Side-chain swaps in a nanobody against a Bilophila toxin

The target was a type II toxin-antitoxin system RelE/ParE family toxin from Bilophila, possibly one domain of it.

Target sequence: MSADQYYKVNWLRLALRDMREIATYIAQDSPKAGKAVVERIWQEGQRLCSLADRGRPGRVPGTRELVLDGLPYFLAYRVKGRTVQILRVIHTSRQWPLQ

Starting nanobody, numbered sequentially along the chain: QVQLQESGGGLVMTGGSLRLSCAVSGRIPDDGVLAWFRQAPGKEREFVSGMVLIIALTYSADSVKDRFTISRDKTKNTVYLQMNSLKPEDTAVYYCAAIRDGIIVGGKYDEDFAYWGQGTQVTVSS

Here is the predicted structure of the unmutated complex.
């Protein structure tokens, strides 16, 4: 695979903290479901290494948003050089961008 | 200041098991990553298995994902790599690594890790 087709995927600390909050919220009802959702979100984010333009242009200029099929979350990310930077993991019902 | 010290390497037969340990001195941020990498002679260092601490998520390279398990004992500040069903191609120096400080944290890329142990040799014989 040529380097032009692959991006490094890096998660910002805030995105990882968002995932912890999601896991904690869901785990109140089902610890197993909380773990499964977080694993699914991680896997979808990692796939941006070969699909960096899969998300749509984001509400914040310079970003893109990937809606996660079957989950009420989207990833806010940006592409900088050959790196996908995952900025946040947002519930689709929450106000975005934040003040 | 973070210091990492690996132990548990050695000679083992094909099909055998081995558990590596990485003693961590100092504090790694809750949103940090601890990982194992390995380097076989003449090859580039490659990712083996990692843990995103804040969500306790583990992830592994495809070549080891059903044979190796990363785990952590917070009370001992130690990370482990349980290696089962070992093969000759698993022969390498194994390194424990911790993520670089900063706003961006990587998952499996060598350049994103700032703290490294000295390595422990694992040799798998036929």
């Amino acid at each position: 695979m040529s380097a032009d087709q692959y991006y490094k995927v890096n998660w910002l600390r805030l995105a990882l903290r968002d995932m912890r909050e999601i896991a904690t919220y869901i785990a109140q009802d089902s610890p197993k479901a909380g773990k499964a959702v977080v694993e699914r979100i991680w896997q979808e984010g990692q796939r941006l290494c070969s699909l960096a333009d899969r998300g749509r242009p984001g509400r914040v200029p310079g970003t893109r948003e990937l809606v996660l099929d079957g989950l009420p979350y989207f990833l806010a990310y940006r592409v900088k050089g050959r790196t996908v930077q995952i900025l946040r993991v947002i519930h689709t019902s929450r106000q975005w961008p934040l003040q | 200041q973070v210091q990492l010290q690996e132990s548990g390497g050695g000679l083992v037969m094909t099909g055998g098991s081995l558990r590596l340990s990485c003693a961590v001195s100092g504090r790694i941020p809750d949103d940090g990553v601890l990982a194992w990498f390995r380097q076989a002679p003449g090859k580039e260092r490659e990712f083996v298995s990692g843990m995103v601490l804040i969500i306790a998520l583990t992830y592994s390279a495809d070549s080891v994902k059903d044979r190796f398990t990363i785990s952590r004992d917070k009370t001992k500040n130690t990370v482990y790599l349980q290696m089962n069903s070992l093969k000759p191609e698993d022969t390498a120096v194994y390194y424990c690594a911790a993520i670089r400080d900063g706003i961006i944290v990587g998952g499996k890329y060598d350049e994103d890790f700032a703290y490294w142990g000295q390595g422990t040799q694992v040799t798998v014989s036929s």

All complexes here were modeled, and all binding outcomes were predicted from them rather than measured.

Round 1 applied Ile55Glu/Val105Trp/Lys108His/Glu111Trp to the starting binder, the first template. In CDR2, Ile55 had rested against target Met19, Arg20 and Val38. In CDR3, Val105 had paired backbones with target Trp11 and touched Arg13 and Leu16, Lys108 had grazed Gln46, and Glu111 had salt-bridged Lys8. After these swaps, the binder was predicted to bind far more loosely. It could not be placed reliably, so the template stayed. Charge in a greasy patch, crowding at 105 and a lost salt bridge were all possible causes.

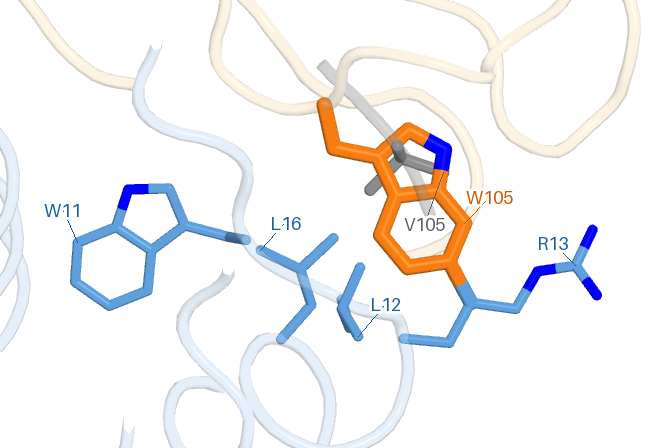
Val105Trp near target Trp11, Leu12, Arg13 and Leu16, with the old side chain gray, the new one orange and target residues blue. Only one of the repeated predictions is pictured each time, with dashes for its possible hydrogen bonds; a bond that most other predictions lack is treated as absent in the text.

Round 2 tried Asp31Pro/Val52Gly/Tyr109Leu. CDR1's Asp31 had salt-bridged target Arg13 and Arg17, Val52 had touched Leu16 and Trp42, and Tyr109 had lain against Lys8 while hydrogen-bonding to Val9's backbone. Predicted binding fell far below the template's, and the swaps were dropped. No dependable complex emerged, perhaps because three separate footholds were altered at once.

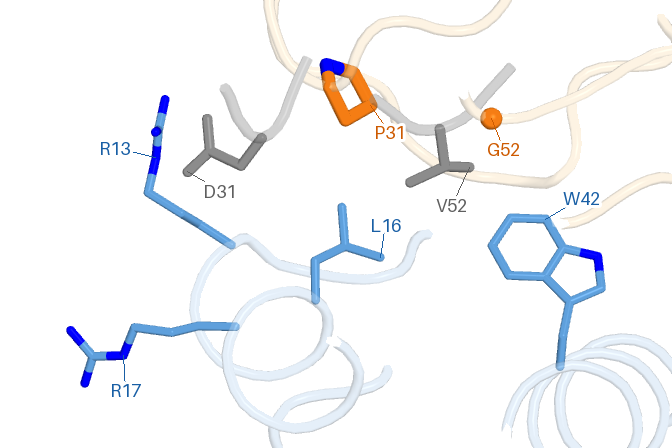
Asp31Pro and Val52Gly with target Arg13, Leu16, Arg17 and Trp42.

Round 3 made Asp31Tyr/Ile103Asp/Ile104Val/Gly106Ser. Asp31 had held the two target arginines, Ile103 had paired backbones with Arg13, Ile104 had touched Asn10 and Leu12, and Gly106 had brushed Asn10. The combination raised predicted affinity and became the template. Tyr31 leaned on target Arg13, Val104 kept Asn10, and Asp103 and Ser106 made only light contact. Binder Asp101 gained a salt bridge to Arg13, which may have offset those lost at 31, but the contacts did not clearly explain the improvement.

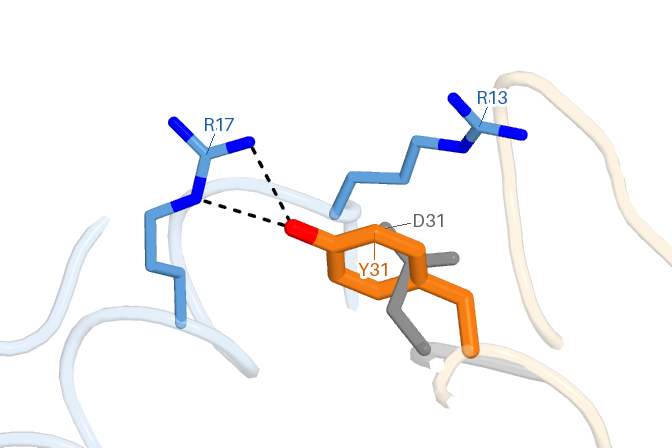
Asp31Tyr beside target Arg13 and Arg17.

Round 4 tested Tyr31Phe/Asp101Gln/Gly102Thr/Ser106Gly. Tyr31, Asp101 and, faintly, Gly102 had all met target Arg13, while Ser106 had skimmed Lys8, Val9 and Asn10. With these swaps, the binder was predicted to bind more loosely, and the template stood. Phe31 lost steady contact, the other three only grazed the target, and binder Tyr59 left target Trp42. Removing Arg13's acidic partner plausibly contributed.

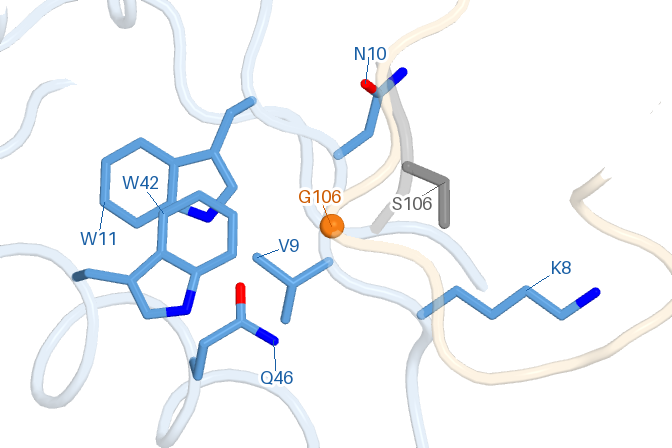
Ser106Gly near target Lys8, Val9, Asn10, Trp42 and Gln46.

Round 5 introduced Tyr31Asp/Val104Phe, where Tyr31 had touched target Arg13 and Val104 had touched Asn10. Modeled binding went up against the template, and both were carried forward. Asp31 regained its salt bridges to target Arg13 and Arg17, while Phe104 spread across Asn10, Trp11, Leu12, Gln85 and Leu87. Binder Asp101 traded its salt bridge for a backbone hydrogen bond to Arg13, and Arg100 added another. Charge pairing and broader coverage of the target's strands could each have helped.

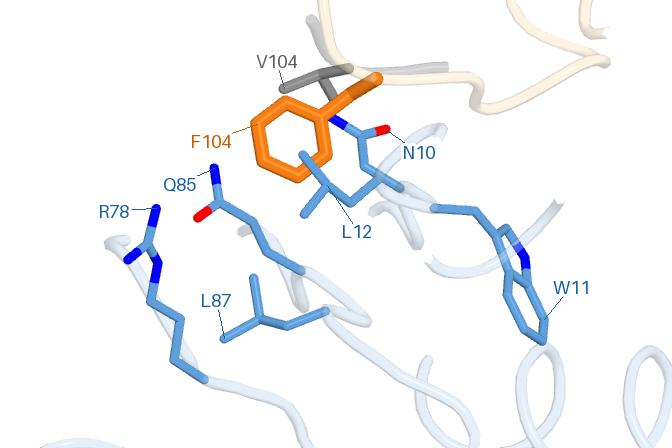
Val104Phe among target Asn10, Trp11, Leu12, Gln85 and Leu87.

Round 6 tried Phe104Val/Val105Gly/Phe113Tyr. Phe104 had covered that strand surface, Val105 had paired with target Trp11 and touched Arg13 and Leu16, and Phe113 had no lasting contact. The set sharply lowered predicted affinity and was discarded. Val104 took over the Trp11 pairing and Leu16 contact, Gly105 only skimmed the strand, and Tyr113 stayed clear. Shrinking two neighbors together may have let the loop slip by one residue.

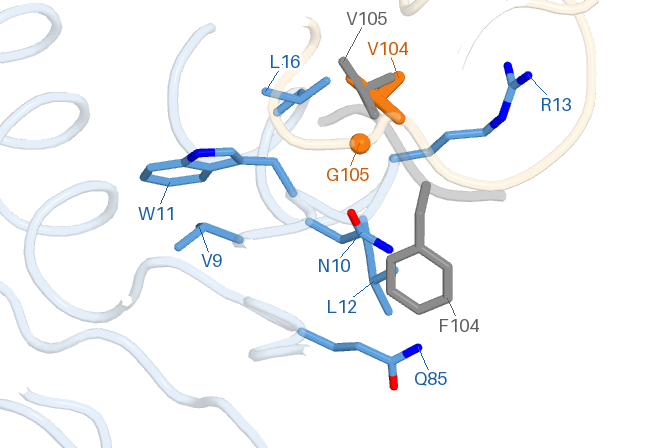
Phe104Val and Val105Gly with target Asn10, Trp11, Leu12 and Leu16.

Round 7 made Ile54Trp/Ile99Ser. Ile54 had sat against target Leu16, Arg17 and Arg20, and Ile99 had grazed Arg13. Afterward the binder was expected to bind much more weakly, so neither was kept. Trp54 reached the same residues, but binder Val52 lost target Leu16, Asp101 lost its bond to Arg13, and Ser99 had no steady contact. The bulky indole may have displaced its neighbors, or serine may have supported CDR3 less well.

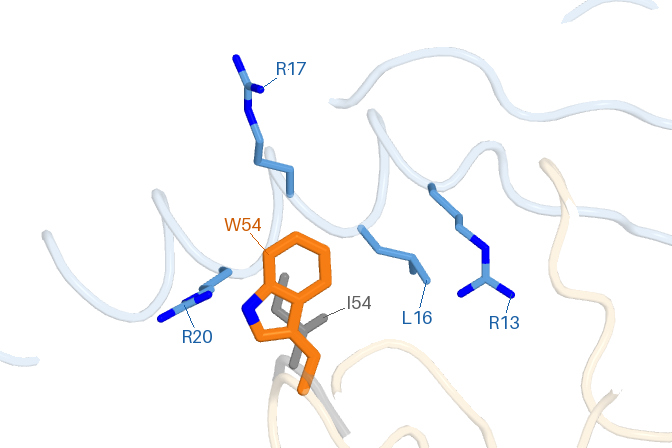
Ile54Trp against target Leu16, Arg17 and Arg20.

Round 8 tested Gly32Lys/Gly102Arg/Tyr109Lys. Gly32 had brushed target Arg13, Gly102 had bonded to it through the backbone, and Tyr109 had rested on Lys8. Computed binding was far down, and the template remained. Lys32 sat close to Arg13, Arg102 and Lys109 lost steady contact, and binder residues 31, 100 and 101 lost their backbone bonds to Arg13. Adding positive charges against an already positive surface probably caused repulsion.

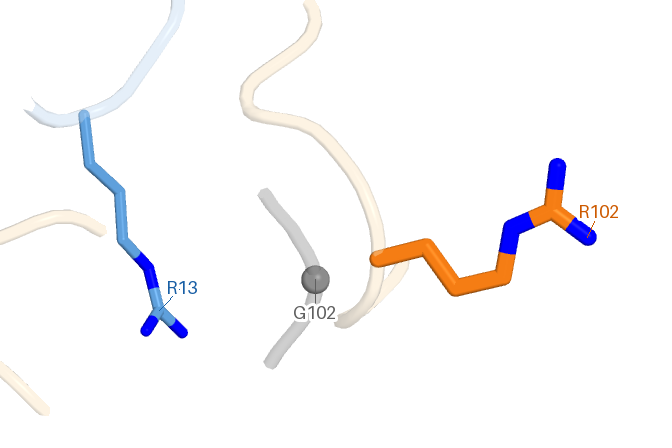
Gly102Arg with target Arg13.

Round 9 combined Phe104Val/Val105Gly/Lys108Glu. Phe104 and Val105 had lain along the target strand around Trp11, and Lys108 had grazed Gln46. This lowered predicted affinity and was not adopted. Glu108 hydrogen-bonded to target Gln46, but Val104 and Gly105 kept only faint contacts, and Arg13 lost backbone bonds from binder residues 31 and 101. As in round 6, the double trimming seemed to loosen the loop's hold.

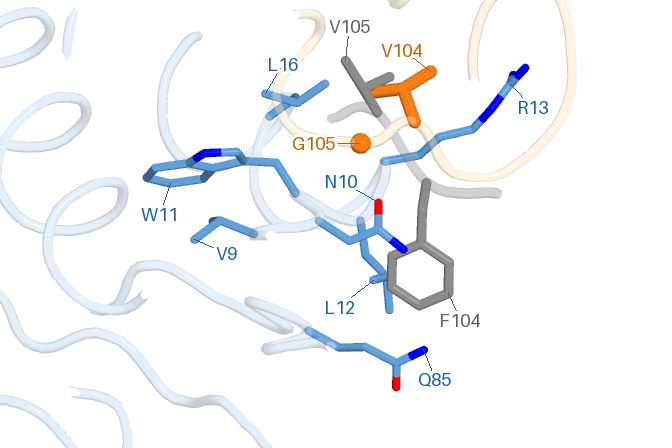
Phe104Val and Val105Gly near target Asn10, Trp11 and Leu12.

Round 10 tried Ile55Pro/Arg100Ser/Val105Ser/Lys108Phe. Ile55 had touched target Met19, Arg20 and Val38, Arg100's backbone had bonded to Arg13, Val105 had paired with Trp11, and Lys108 had brushed Gln46. The resulting binder was predicted to bind far more loosely and was set aside. Its position was too uncertain to read contacts from. Proline might have distorted CDR2, though no single swap could be blamed.

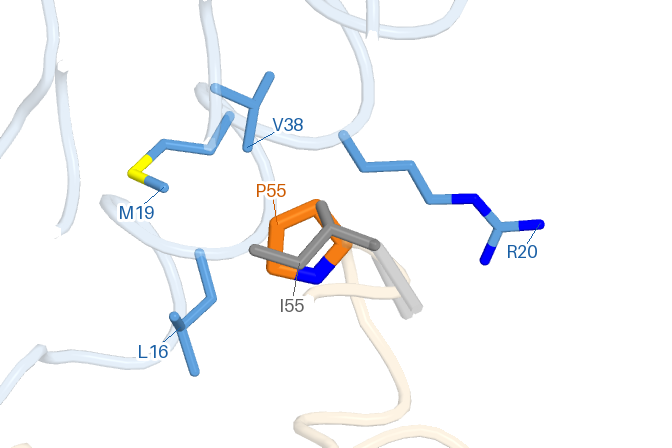
Ile55Pro with target Leu16, Met19, Arg20 and Val38.

Round 11 made Val33Thr/Val105Gly/Lys108Glu. Val33 had no steady target contact, Val105 had met target Trp11, Arg13 and Leu16, and Lys108 had grazed Gln46. Predicted binding rose, making this the template. Gly105 kept the backbone pairing with Trp11, Glu108 hydrogen-bonded to Gln46, and Thr33 stayed off the target. Binder Ser106 now hydrogen-bonded to target Asn10 and Trp11, so glycine may have let the loop settle closer. This variant differed from round 9's only in having Phe104 and Thr33, suggesting that one or both mattered to the result.

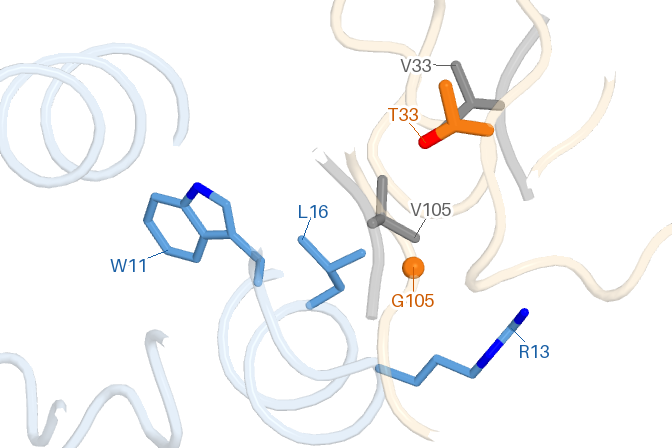
Val105Gly and Val33Thr with target Trp11, Arg13 and Leu16.

Round 12 tested Asp31Arg/Leu57Tyr/Asp103Tyr/Glu108Thr. Asp31 had salt-bridged target Arg13 and Arg17, Leu57 had touched Glu39 and Trp42, Asp103 had paired backbones with Arg13, and Glu108 had bonded to Gln46. The swaps greatly reduced predicted affinity and were rejected. No reliable binding arrangement was found. Removing three acids and setting an arginine opposite two others plausibly spoiled the charge match.

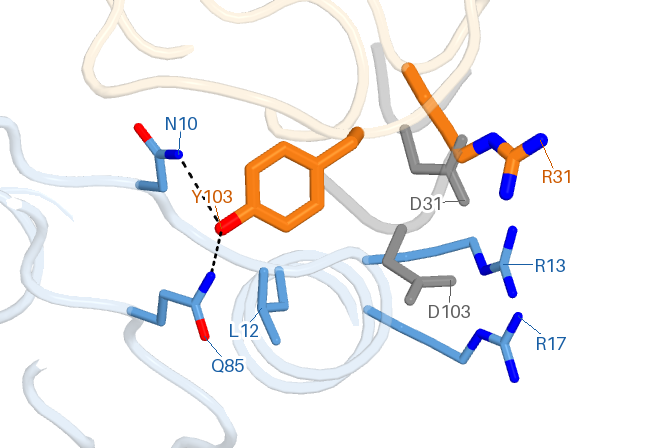
Asp31Arg and Asp103Tyr near target Leu12, Arg13 and Arg17.

Round 13 tried Phe104Val/Phe113Tyr. Phe104 had touched target Asn10, Leu12 and Gln85 and bonded to Arg13 through its backbone, while Phe113 had no lasting contact. After this pair, the binder was expected to bind about as before, and the template was retained. Val104 kept only Asn10 and Tyr113 stayed clear, but binder Ser106 paired backbones with target Trp11 and Asp112 bonded to Asn10. These may have compensated. The ring at 104 thus looked dispensable here, despite rounds 6 and 9, whose variants both lacked Thr33.

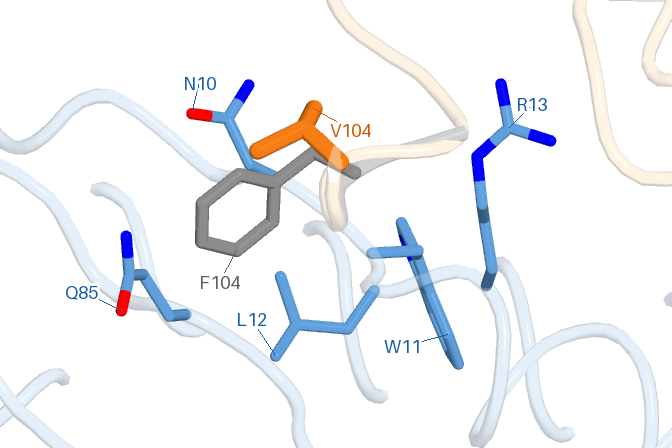
Phe104Val beside target Asn10, Leu12, Arg13 and Gln85.

Round 14 made Ile54Thr/Leu57Phe/Tyr59Phe/Gly105Ser. Ile54 had touched target Leu16, Arg17 and Arg20, Leu57 and Tyr59 had shared Trp42, and Gly105 had paired with Trp11. Expected binding dropped steeply against the template, which stayed. The model gave no trustworthy placement. A polar residue at 54 and a ring at 57 may have upset CDR2's fit to the target helices.

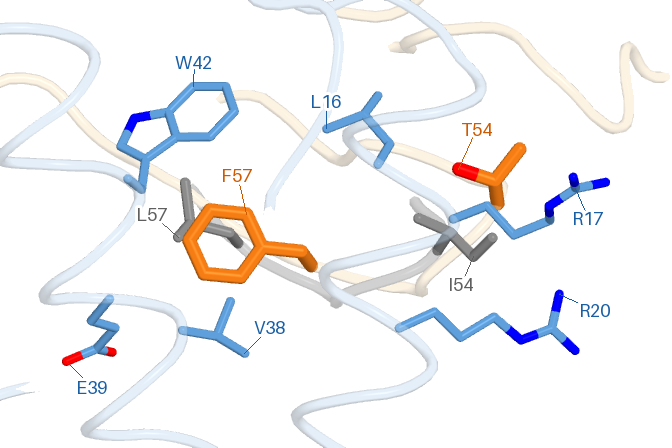
Leu57Phe and Ile54Thr with target Leu16, Arg20, Glu39 and Trp42.

Round 15 tested Phe104Ile/Gly105Val/Glu108Lys/Phe113Tyr. Phe104 had covered target Asn10, Leu12 and Gln85, Gly105 had paired with Trp11, Glu108 had bonded to Gln46, and Phe113 had stood apart. These swaps cut predicted affinity heavily and were dropped. Ile104 kept only Asn10, Val105 held Trp11 and regained Leu16, Lys108 merely grazed Gln46, and Tyr113 stayed away. Binder Ser106 and Arg100 lost backbone bonds to target Asn10 and Arg13, respectively. Since round 13 had tolerated Tyr113 and a smaller residue at 104, the reversals at 105 and 108 were the likelier causes.

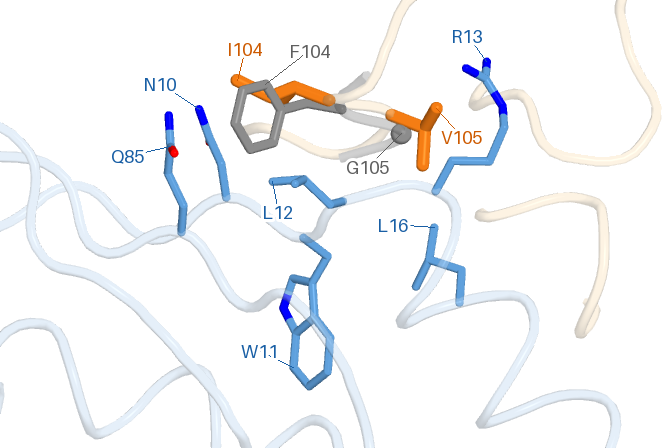
Phe104Ile and Gly105Val near target Asn10, Trp11, Leu12 and Leu16.

Round 16 tried Asp31Gln/Ile55Phe/Leu57Tyr/Phe104Leu. Asp31 had salt-bridged target Arg13 and Arg17, Ile55 had touched Met19, Arg20 and Val38, Leu57 had met Glu39 and Trp42, and Phe104 had covered Asn10, Leu12 and Gln85. With these swaps, the binder was predicted to bind much more loosely, leaving the template in place. Gln31 touched Arg13 without salt bridges, Phe55 added Leu16, Tyr57 exchanged Trp42 for Val38, and Leu104 lost Leu12 and Gln85. Lost charge pairing and a bulkier CDR2 may both have contributed.

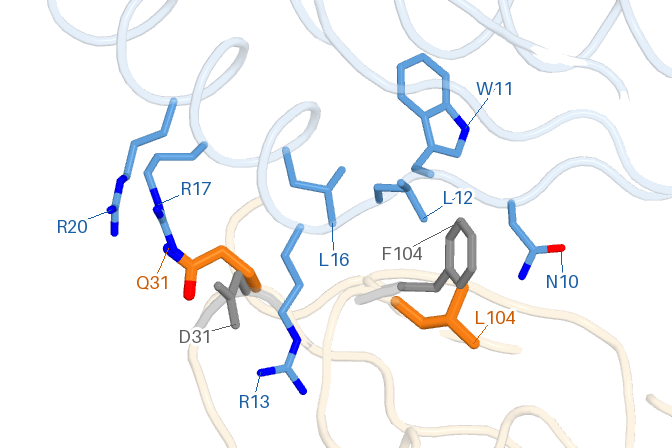
Phe104Leu and Asp31Gln with target Asn10, Leu12, Arg13 and Arg17.

Round 17 made Gly32Leu/Tyr59Arg/Phe104Leu/Glu111Gln. Gly32 had brushed target Arg13, Tyr59 had rested on Trp42, Phe104 had lain over Asn10, Leu12 and Gln85, and Glu111 had salt-bridged Lys8. Predicted binding fell far below the template's, and nothing was kept. The complex could not be modeled with confidence. Crowding near Arg13, a lost aromatic contact and a more positive binder were all candidates.

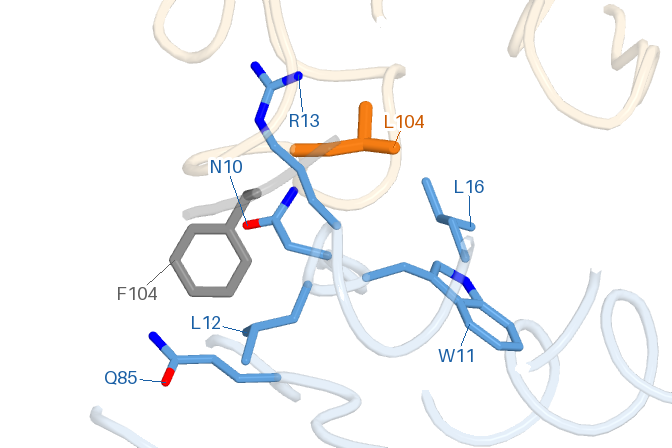
Phe104Leu, laid onto the template's pose, near target Asn10, Leu12 and Gln85.

Round 18 tested Tyr59Phe/Gly102Val/Tyr109His. Tyr59 had touched target Trp42, Gly102's backbone had bonded to Arg13, and Tyr109 had lain against Lys8. The trio lowered predicted affinity and was not adopted. All three new residues kept those contacts, which left the decline unexplained.

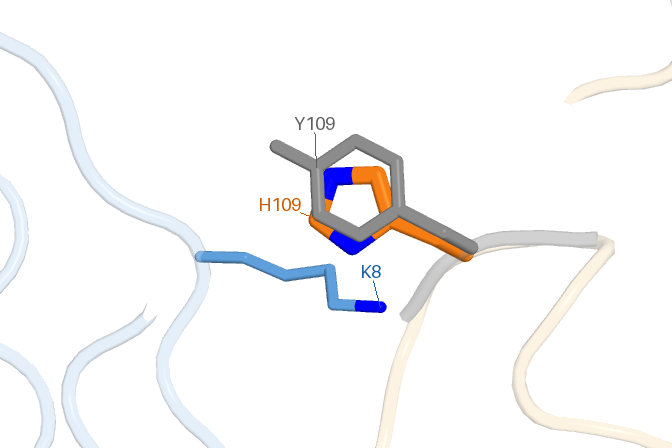
Tyr109His beside target Lys8.

The best design was round 11's, predicted to bind far better than the start, with a confidently modeled interface. Its net changes were Val33Thr/Ile103Asp/Ile104Phe/Val105Gly/Gly106Ser/Lys108Glu.

Final sequence: QVQLQESGGGLVMTGGSLRLSCAVSGRIPDDGTLAWFRQAPGKEREFVSGMVLIIALTYSADSVKDRFTISRDKTKNTVYLQMNSLKPEDTAVYYCAAIRDGDFGSGEYDEDFAYWGQGTQVTVSS

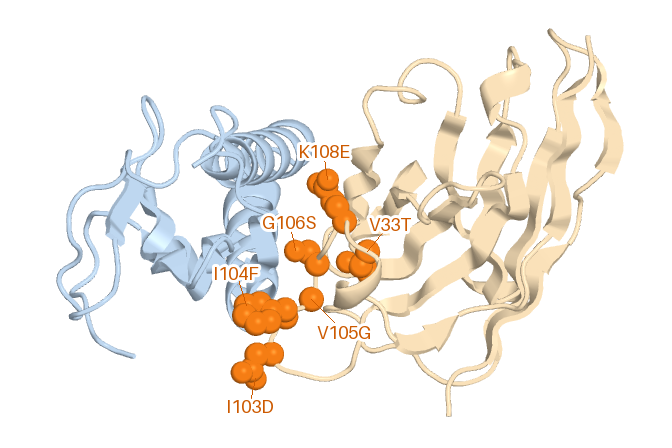
The final complex, with the target pale blue, the binder pale orange and side chains that differ from the start as orange spheres.

Overall, the predictions favored acidic binder residues facing the target's positive ones: Asp31 at Arg13 and Arg17, and Glu111 and Asp112 at Lys8, with Tyr109 alongside. On the target helices, they favored medium aliphatic side chains at binder positions 52, 54, 55 and 57, covering Leu16, Met19, Arg20, Val38 and Trp42, plus Tyr59 on Trp42.

In CDR3, they favored backbone bonds to target Arg13 from residues 100 and 102 to 104, a small Gly105 paired with Trp11, Ser106 bonding along the same strand, and Glu108 reaching Gln46. Phe104 covered the strands broadly, though valine served about as well in the final setting. The predictions disfavored added positive charge near target Arg13 or Lys8, and bulky or polar replacements for CDR2's aliphatic residues. Every round changed several residues, so these preferences were inferred from combinations.